# Substitutions in a minibinder against a mycobacterial oxidase family protein

A phenylalanine on a loop, flanking a largely nonpolar sheet, marks the binding site on the target, a pyridoxamine 5'-phosphate oxidase family protein from Mycobacterium.

Target sequence: MAEDELAEFLAQGPAGAICVVDADGGLLALPAQVVDFSTGTIDVVVEGVNGDVAKHAHIEACVVTDTFTAYQDIRGAIMQGTVVWPPAADDVATLTVSRTLTFSFVDA

Starting 81-residue minibinder: LLDSLEKYRLKPFKSPDGSYEYAAVVLFDKETGLASLVVAERDLSDPNSPSLNVHYKPAPASSFEEAVEKLKKFVEEIINR

A model of the two together, with the target as the first chain:
């Protein structure tokens, strides 16, 4: 997936999951959807976040997204980096991306 | 889009010796019959340098119940690889 194709994909607001290591050492995999992005960052809205914000920390995270389209047309991205967790009051987390893997399941 | 997907999260668990931790989620679109299977794996074998591994697999499913079963199988495949 080319760089401008990745931006077009992210602009569609693709759904997927965010995987985080909580500051207390717990592992989470939560439903998420891309709501914004810029160079080196993506913003995702996250389901199932506990609203108790006792502390926030920079933690390791990974966001996986794909298209939920026909089986042969799947495109997606796996983006690793760090996030401030838990997210603020709007349940939006910002991932600072350090590594991106893209894929396409088209017959080519 | 997220509100239209059916979702299931497996309870997180650790391996018996505490060397690995797992969490998993499936998202299923009943209109397309496509599931996203996502498994988070935390390698704790070096307590000074824990790492996060994420395993992803798209899968067709005829129902949400089948999508959940495929998530469970994917977790078992990862544990036993």
């Amino acid at each position: 997936m080319a760089e401008d194709e990745l931006a077009e994909f992210l602009a569609q607001g693709p759904a997927g999951a965010i995987c985080v290591v909580d500051a207390d050492g717990g592992l989470l995999a939560l439903p998420a959807q891309v709501v914004d992005f810029s160079t080196g960052t993506i913003d995702v809205v996250v389901e199932g976040v506990n609203g108790d914000v006792a502390k926030h920390a920079h933690i390791e995270a990974c966001v996986v997204t794909d298209t939920f389209t026909a089986y042969q047309d799947i495109r997606g991205a796996i983006m690793q980096g760090t996030v401030v967790w838990p997210p603020a009051a709007d349940d939006v987390a910002t991932l600072t991306v350090s590594r991106t893997l893209t894929f396409s399941f088209v017959d080519a | 889009l997220l509100d239209s997907l059916e979702k299931y999260r497996l309870k997180p668990f650790k391996s018996p010796d505490g060397s690995y931790e797992y969490a998993a989620v499936v998202l299923f679109d009943k209109e397309t019959g496509l599931a996203s299977l996502v498994v988070a794996e935390r390698d704790l074998s070096d307590p000074n340098s824990p790492s996060l591994n994420v395993h992803y697999k798209p899968a067709p499913a005829s129902s949400f119940e089948e999508a959940v079963e495929k998530l469970k199988k994917f977790v078992e495949e990862i544990i036993n690889r």

The starting binder laid four strands across the site and gathered several side chains around that phenylalanine, target Phe68. All structures and binding effects described here, however plausible, were computed rather than measured. Each trial altered the parent sequence, meaning the best design up to that point, and was compared with it. Substituted positions always belong to the binder.

## Trial 1: lysine in place of Leu2

Leu2, in the binder's opening loop, contacted target Pro31, Ala32, Gln33 and Glu47 and made a backbone hydrogen bond to Gln33. Predicted binding with lysine there was essentially unchanged, and the parent sequence was kept. Lys2 only grazed Gln33, but binder Leu1 took over the hydrogen bond and the Pro31 contact, which probably compensated.

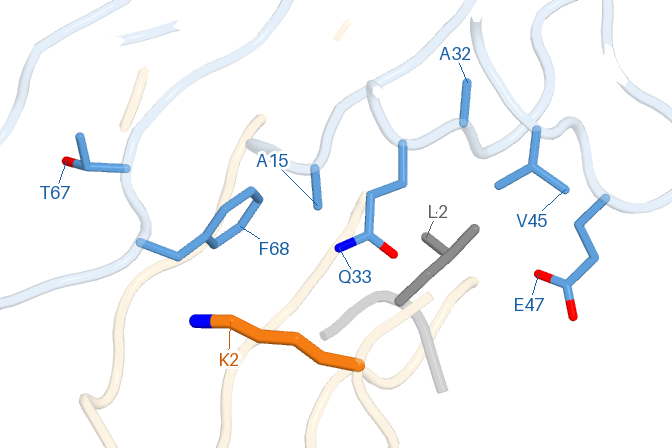
Lysine (orange) in place of Leu2 (gray), with target residues in blue, including Ala32, Gln33 and Glu47. Dashes in these pictures mark polar contacts in a single prediction; only those that persist from model to model count as bonds in the text.

## Trial 2: lysine in place of Ser51

Ser51, on strand 4, brushed target Glu60. With lysine introduced, binding was expected to stay about the same, so serine remained. Despite its complementary charge, Lys51 formed no lasting contact with the target.

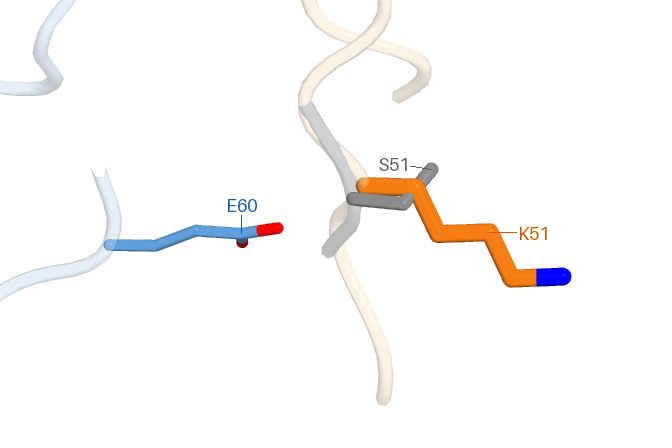
Lysine in place of Ser51, with target Glu60.

## Trial 3: asparagine in place of Lys11, aspartate in place of Asn48

Neither original loop residue had a stable target contact. In the double variant, modelled recognition of the target was intact but no better, and the pair was dropped. The new side chains also stayed clear of the target, although binder Leu52 gained a backbone hydrogen bond to target Glu60.

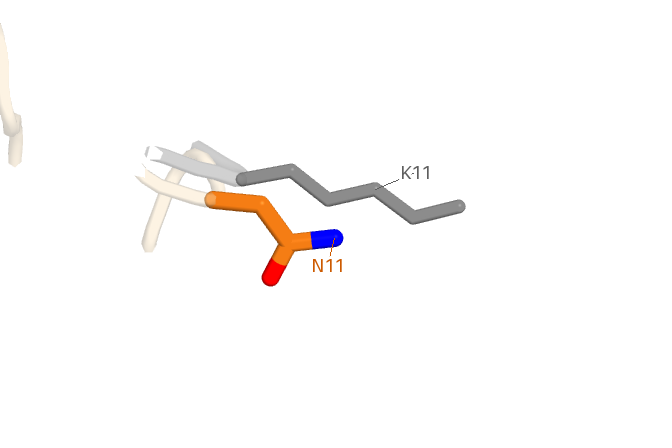
Asparagine in place of Lys11, with no target residue near enough to draw.

## Trial 4: phenylalanine in place of Val25

Val25, on strand 2, rested on target Ala29 and Pro31. Phenylalanine appeared detrimental to predicted binding and was rejected. The ring met target Ala17 and Pro31, while binder Leu5, Lys7 and Ala23 lost packing against target Phe68, Glu47 and Leu28, respectively. Its bulk may have wedged the sheets apart.

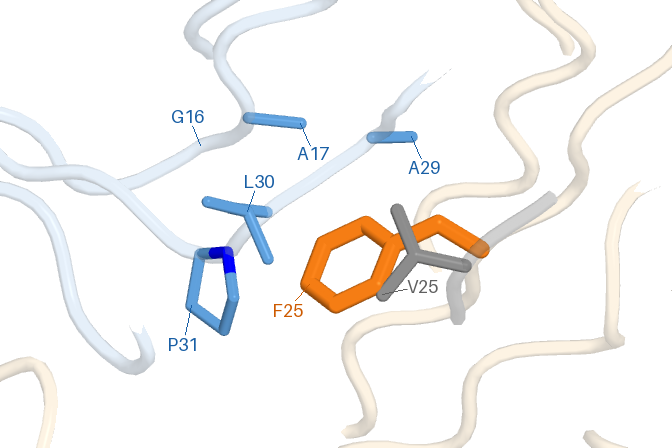
Phenylalanine in place of Val25, with target residues including Ala17, Ala29 and Pro31.

## Trial 5: leucine in place of Ala23, glutamine in place of Val54

Ala23, on strand 2, lay against target Leu27 and Leu28, and Val54, on strand 4, against target Cys19 and Cys62. The binder carrying both substitutions fell far short of the parent sequence in predicted binding and was discarded. It could not be placed reliably on the target. Crowding by leucine or burial of a polar amide could have been responsible, but the two were not separated.

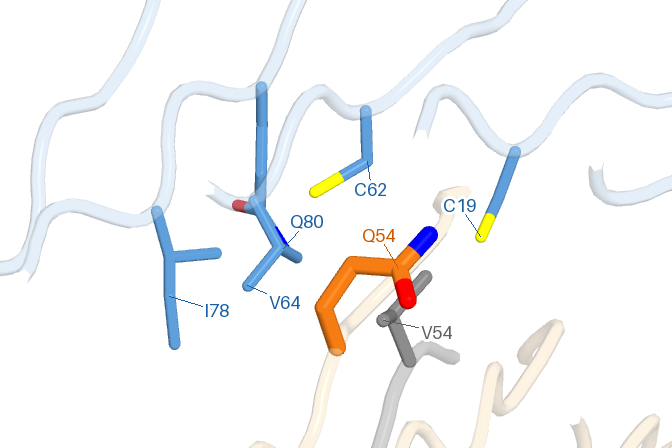
Glutamine in place of Val54, with target residues including Cys19, Cys62 and Val64.

## Trial 6: tyrosines in place of Ala23 and Leu34

Ala23 touched target Leu27 and Leu28, while Leu34, on strand 3, sat among target Phe68, Tyr71 and Ile74. Computed binding after the two substitutions was greatly reduced, and neither was kept. Again no dependable bound arrangement emerged. Enlargement of Ala23, shared with the preceding trial, was a plausible cause, though Tyr34 may have contributed.

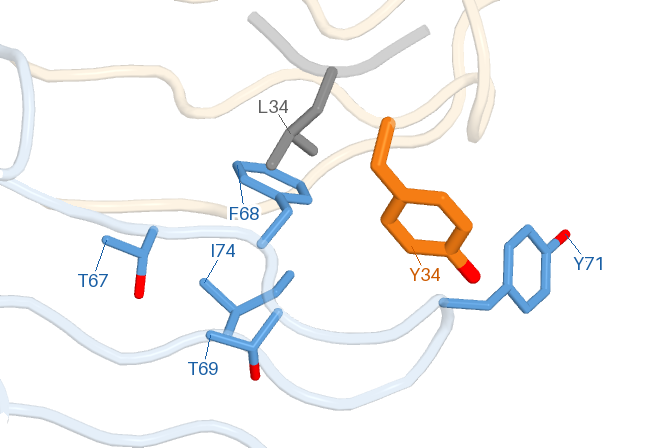
Tyrosine in place of Leu34, with target residues including Phe68, Tyr71 and Ile74.

## Trial 7: alanine in place of Thr32, lysine in place of Arg42

Thr32, in a loop, leaned on target Phe68 and hydrogen-bonded to its backbone. Arg42, on strand 3, contacted target Val21 and hydrogen-bonded to the backbone of target Gly25. With both substitutions introduced, binding was predicted to improve, and this variant became the parent sequence.

Ala32 still touched target Phe68, without the hydrogen bond, while binder Leu27 lost its Phe68 contact. Lys42 preserved both of arginine's interactions and added packing against target Leu27. That nonpolar contact may have helped, but neither substitution could be credited alone.

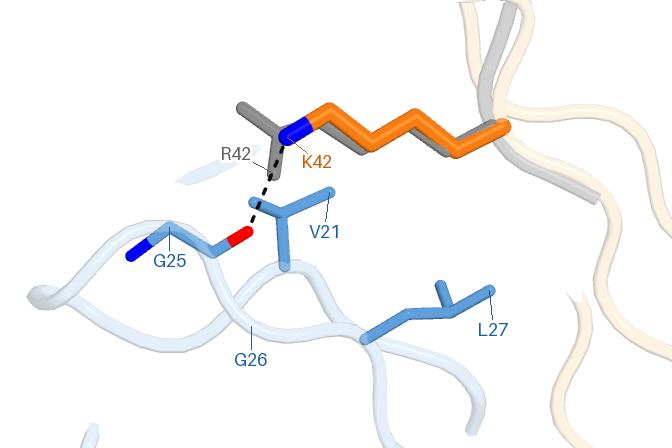
Lysine in place of Arg42, with target Val21, Gly25, Gly26 and Leu27.

## Trial 8: glutamine in place of Glu21

Glu21, on strand 2, lay against target Leu27. In the glutamine variant, predicted recognition was about the same, and glutamate stayed. Gln21 kept the contact, suggesting that the charge mattered little, while binder Lys42 lost its hydrogen bond to target Gly25.

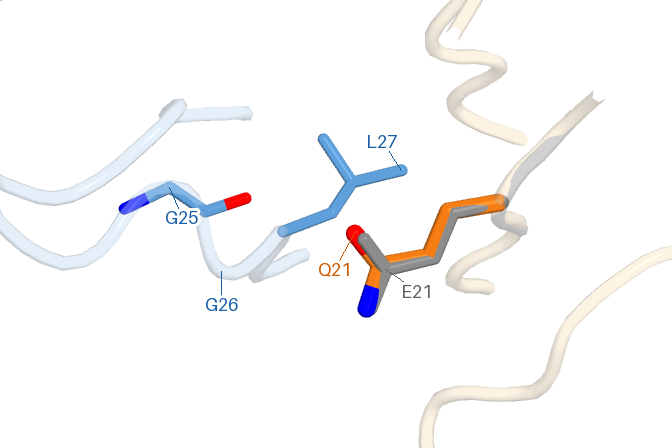
Glutamine in place of Glu21, with target Gly25, Gly26 and Leu27.

## Trial 9: valine in place of Asp29

Asp29, on strand 2, bordered target Phe68. Valine appeared inconsequential for computed binding and was not adopted. It touched the same ring, and binder Leu1 and Arg9 gained contacts with target Gln33 and Pro31, respectively. The contacts did not explain why no benefit followed.

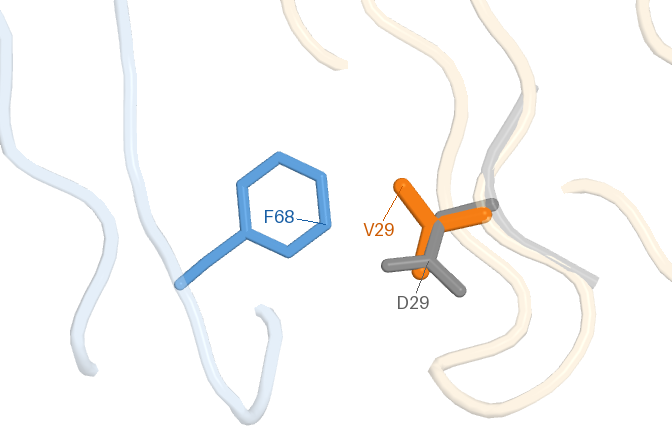
Valine in place of Asp29, with target Phe68.

## Trial 10: tryptophan in place of Glu21

Glu21 had target Leu27 as its only partner. The binder carrying tryptophan matched the parent sequence in modelled binding and did not replace it. Trp21 covered that leucine and hydrogen-bonded to the backbone of target Gly25 as binder Lys42 lost its own bond there, possibly an even exchange.

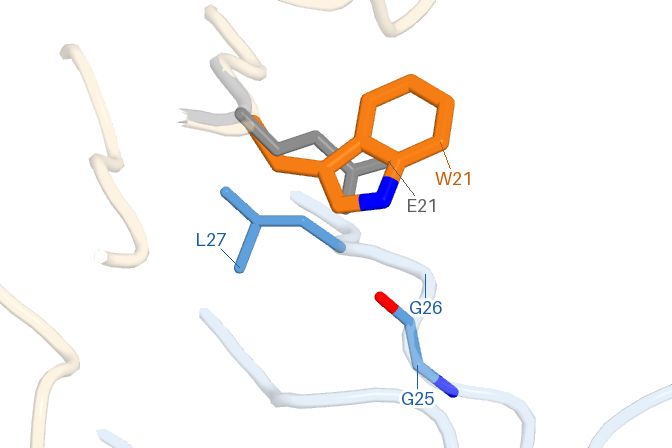
Tryptophan in place of Glu21, with target Gly25, Gly26 and Leu27.

## Trial 11: valine in place of Glu21

The same glutamate beside target Leu27 gave way to a short, branched side chain. Binding afterwards was predicted to be unchanged, and the parent sequence stood. Valine maintained the packing, and binder Lys42 again lost its hydrogen bond. Side chains of quite different size and polarity apparently served equally well here.

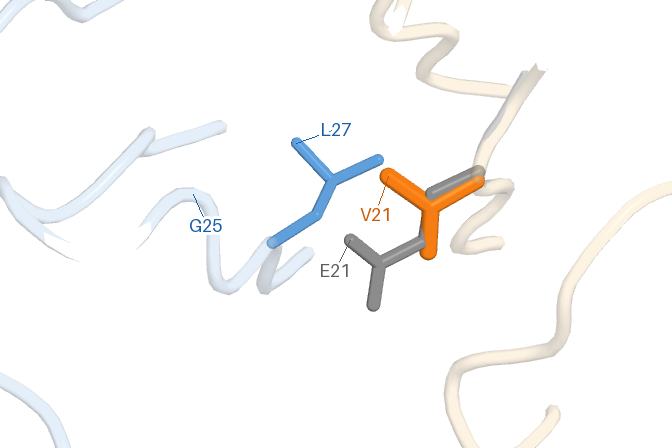
Valine in place of Glu21, with target Gly25 and Leu27.

## Trial 12: lysine in place of Leu5

In the parent sequence, Leu5 of the opening loop only skimmed target Ala15. With lysine introduced, binding was expected to improve, and the substitution was carried forward. Lys5 lightly touched target Ala15, Asp66 and Phe68. Binder Arg9 gained packing against target Pro31, and binder Leu1 left target Pro14 and Ala15. Attraction to the acidic Asp66 may have helped, although no salt bridge was seen.

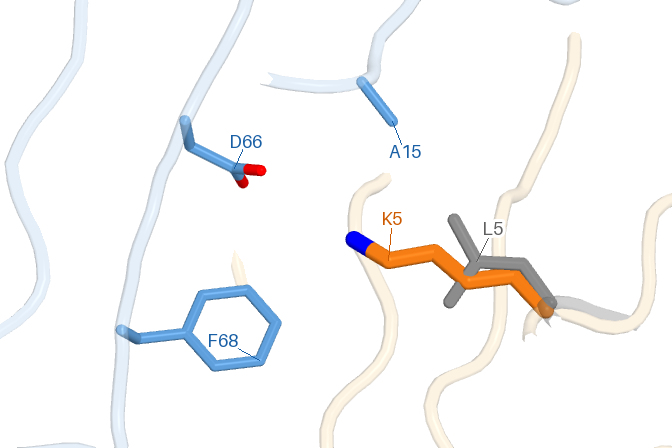
Lysine in place of Leu5, with target Ala15, Asp66 and Phe68.

## Trial 13: methionine in place of Tyr22

Tyr22, on strand 2, made glancing contact with target Leu27. In the methionine variant, computed recognition was intact without gain, so tyrosine was retained. Met22 was equally peripheral, probably because strand side chains alternate and this one pointed away from the interface.

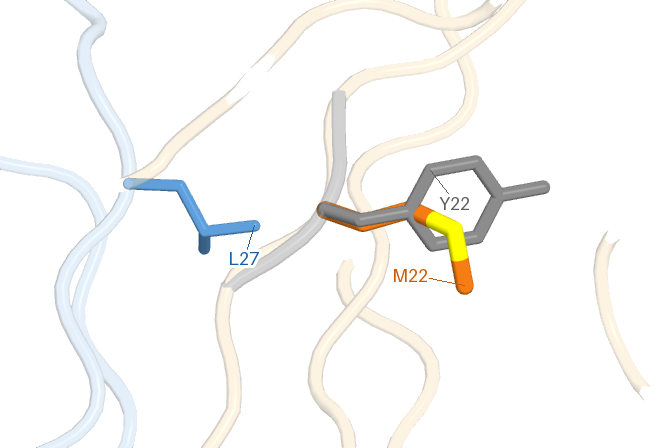
Methionine in place of Tyr22, with target Leu27.

## Trial 14: glycine in place of Ala40

Ala40, on strand 3, fitted against target Cys19 and Leu27. Glycine appeared to make little difference to predicted binding and was not kept. Both contacts faded with the methyl group gone, but binder Ala23 reached target Ala29 and binder Leu52 reached target Cys19, perhaps offsetting the loss.

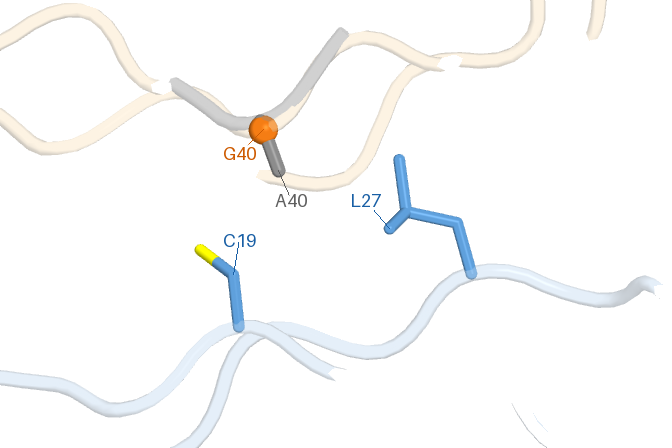
Glycine in place of Ala40, with target Cys19 and Leu27.

## Trial 15: tryptophan in place of Leu34, methionine in place of Pro58

Leu34 contacted target Phe68, Ala70, Tyr71 and Ile74, and Pro58, on strand 4, contacted target Tyr71, Ile74 and Phe105. The binder carrying both substitutions was level with the parent sequence in modelled binding and was set aside. Trp34 kept target Phe68 and Ile74, and Met58 met target Asp66, Ile74 and Phe103. Both positions and binder Pro60 lost target Tyr71, so the added bulk seemed merely to redistribute packing.

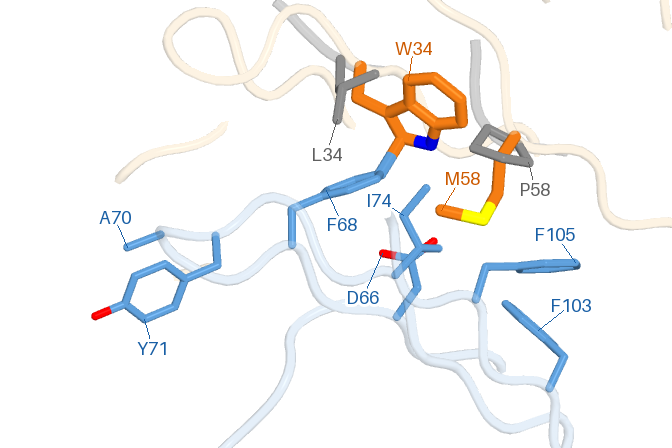
Tryptophan in place of Leu34 and methionine in place of Pro58, with target residues including Phe68, Tyr71, Ile74 and Phe103.

## Trial 16: glycine in place of Ala24

Ala24, on strand 2, scarcely reached target Ala29. Computed binding after the substitution was about the same, and alanine remained. Gly24 made the same faint contact, suggesting that the methyl group contributed little. Binder Val25 gained target Ala17 and Leu30, while binder Ala23 lost target Leu28.

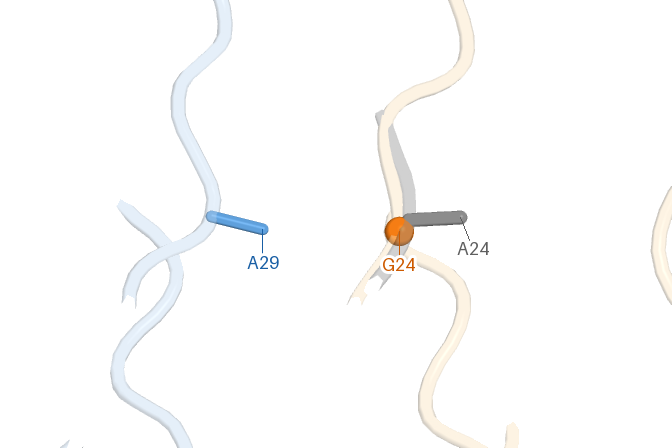
Glycine in place of Ala24, with target Ala29.

## Trial 17: phenylalanine in place of Leu52

Leu52, on strand 4, rested on target Val21, Glu60 and Ala61. With phenylalanine introduced, binding was predicted to hold steady, and leucine was kept. The ring left Glu60 and spread over target Cys19, Val20, Val21, Leu27, Ala61 and Cys62, while binder Pro50 picked up Glu60. Binder Lys42 lost its bond to target Gly25, but that loss had been tolerated before and did not clearly explain the absence of a gain.

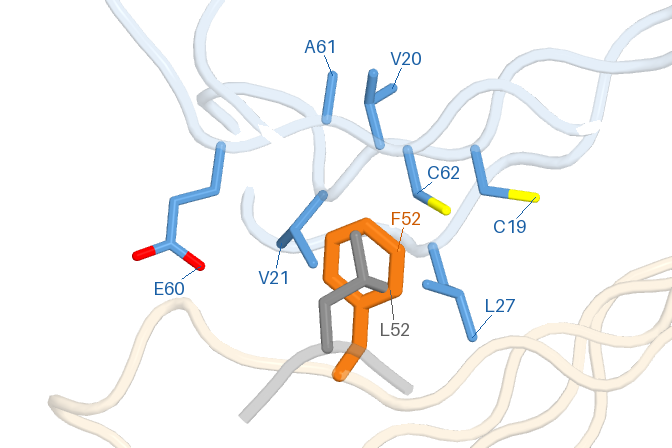
Phenylalanine in place of Leu52, with target residues including Cys19, Val21, Leu27 and Cys62.

## Trial 18: phenylalanine in place of Leu34

Leu34 bridged target Phe68, Ala70, Tyr71 and Ile74. In the phenylalanine variant, modelled recognition was preserved but not improved, and the parent sequence stood. Like tryptophan, Phe34 retained only Phe68 and Ile74. Binder Asp29 lost target Phe68, and binder Pro58 and Pro60 lost target Tyr71, suggesting that the interface shifted to accommodate the ring.

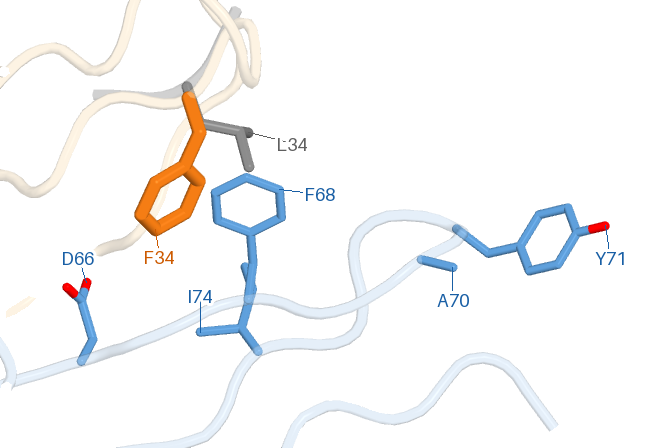
Phenylalanine in place of Leu34, with target residues including Phe68, Tyr71 and Ile74.

## Trial 19: serine in place of Leu1

The N-terminal Leu1 lay against target Gln33. Serine appeared beneficial to predicted binding and was adopted. Ser1 only brushed target Ala15 and Gln33, so the contacts did not account for the gain. A small polar residue may simply have suited the chain end better.

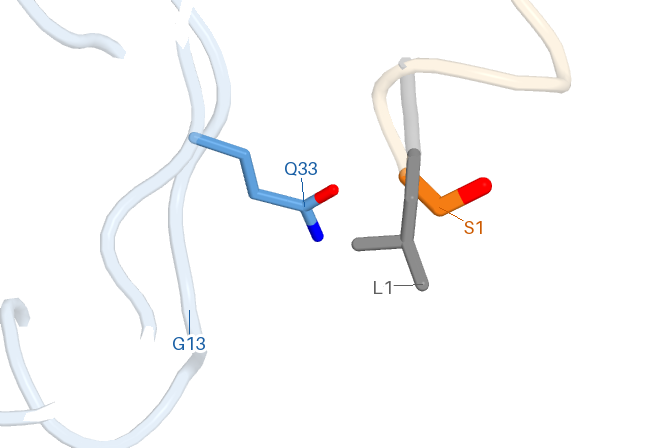
Serine in place of Leu1, with target Gly13 and Gln33.

## The final design

The best design carried serine in place of Leu1, lysine in place of Leu5, alanine in place of Thr32 and lysine in place of Arg42. Its predicted binding was far better than that of the starting binder, and its interface was modelled with confidence.

Final sequence: SLDSKEKYRLKPFKSPDGSYEYAAVVLFDKEAGLASLVVAEKDLSDPNSPSLNVHYKPAPASSFEEAVEKLKKFVEEIINR

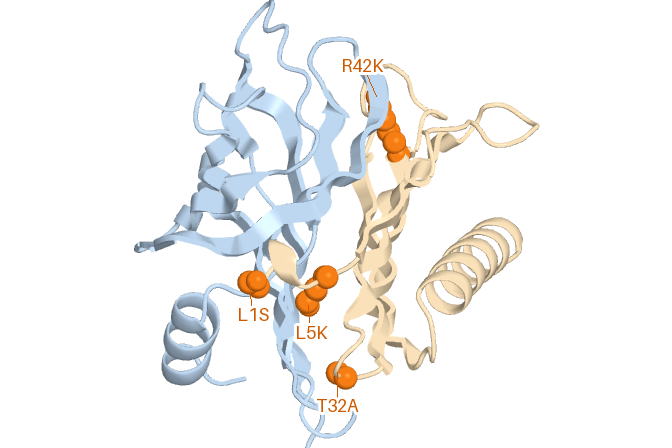
The final complex, with the target pale blue, the binder pale orange and the substituted side chains as orange spheres.

## What this target wants from a binder

The predictions favored compact nonpolar side chains against the target's sheet. Binder Ala23, Val25, Val38, Ala40 and Val54 covered a surface that included target Ala17, Cys19, Leu27, Pro31, Cys62 and Val64. Binder position 34 suited a hydrophobic residue against the target's Phe68 loop, and leucine was sufficient.

Polar contacts surrounded this core. Binder Ser36 and Tyr56 hydrogen-bonded to target Asp66, binder Arg9 bonded to the backbone of target Ala29, and binder Lys7 formed a salt bridge with target Glu47, although none of these was varied. At the rim, the predictions favored serine at binder position 1, lysine at 5, and alanine at 32 together with lysine at 42, while position 21 accepted varied chemistry.

The changes to avoid, by these predictions, lay mainly in the core: phenylalanine at binder position 25 and, on the less certain evidence of paired substitutions, a large residue at 23, glutamine at 54 or tyrosine at 34.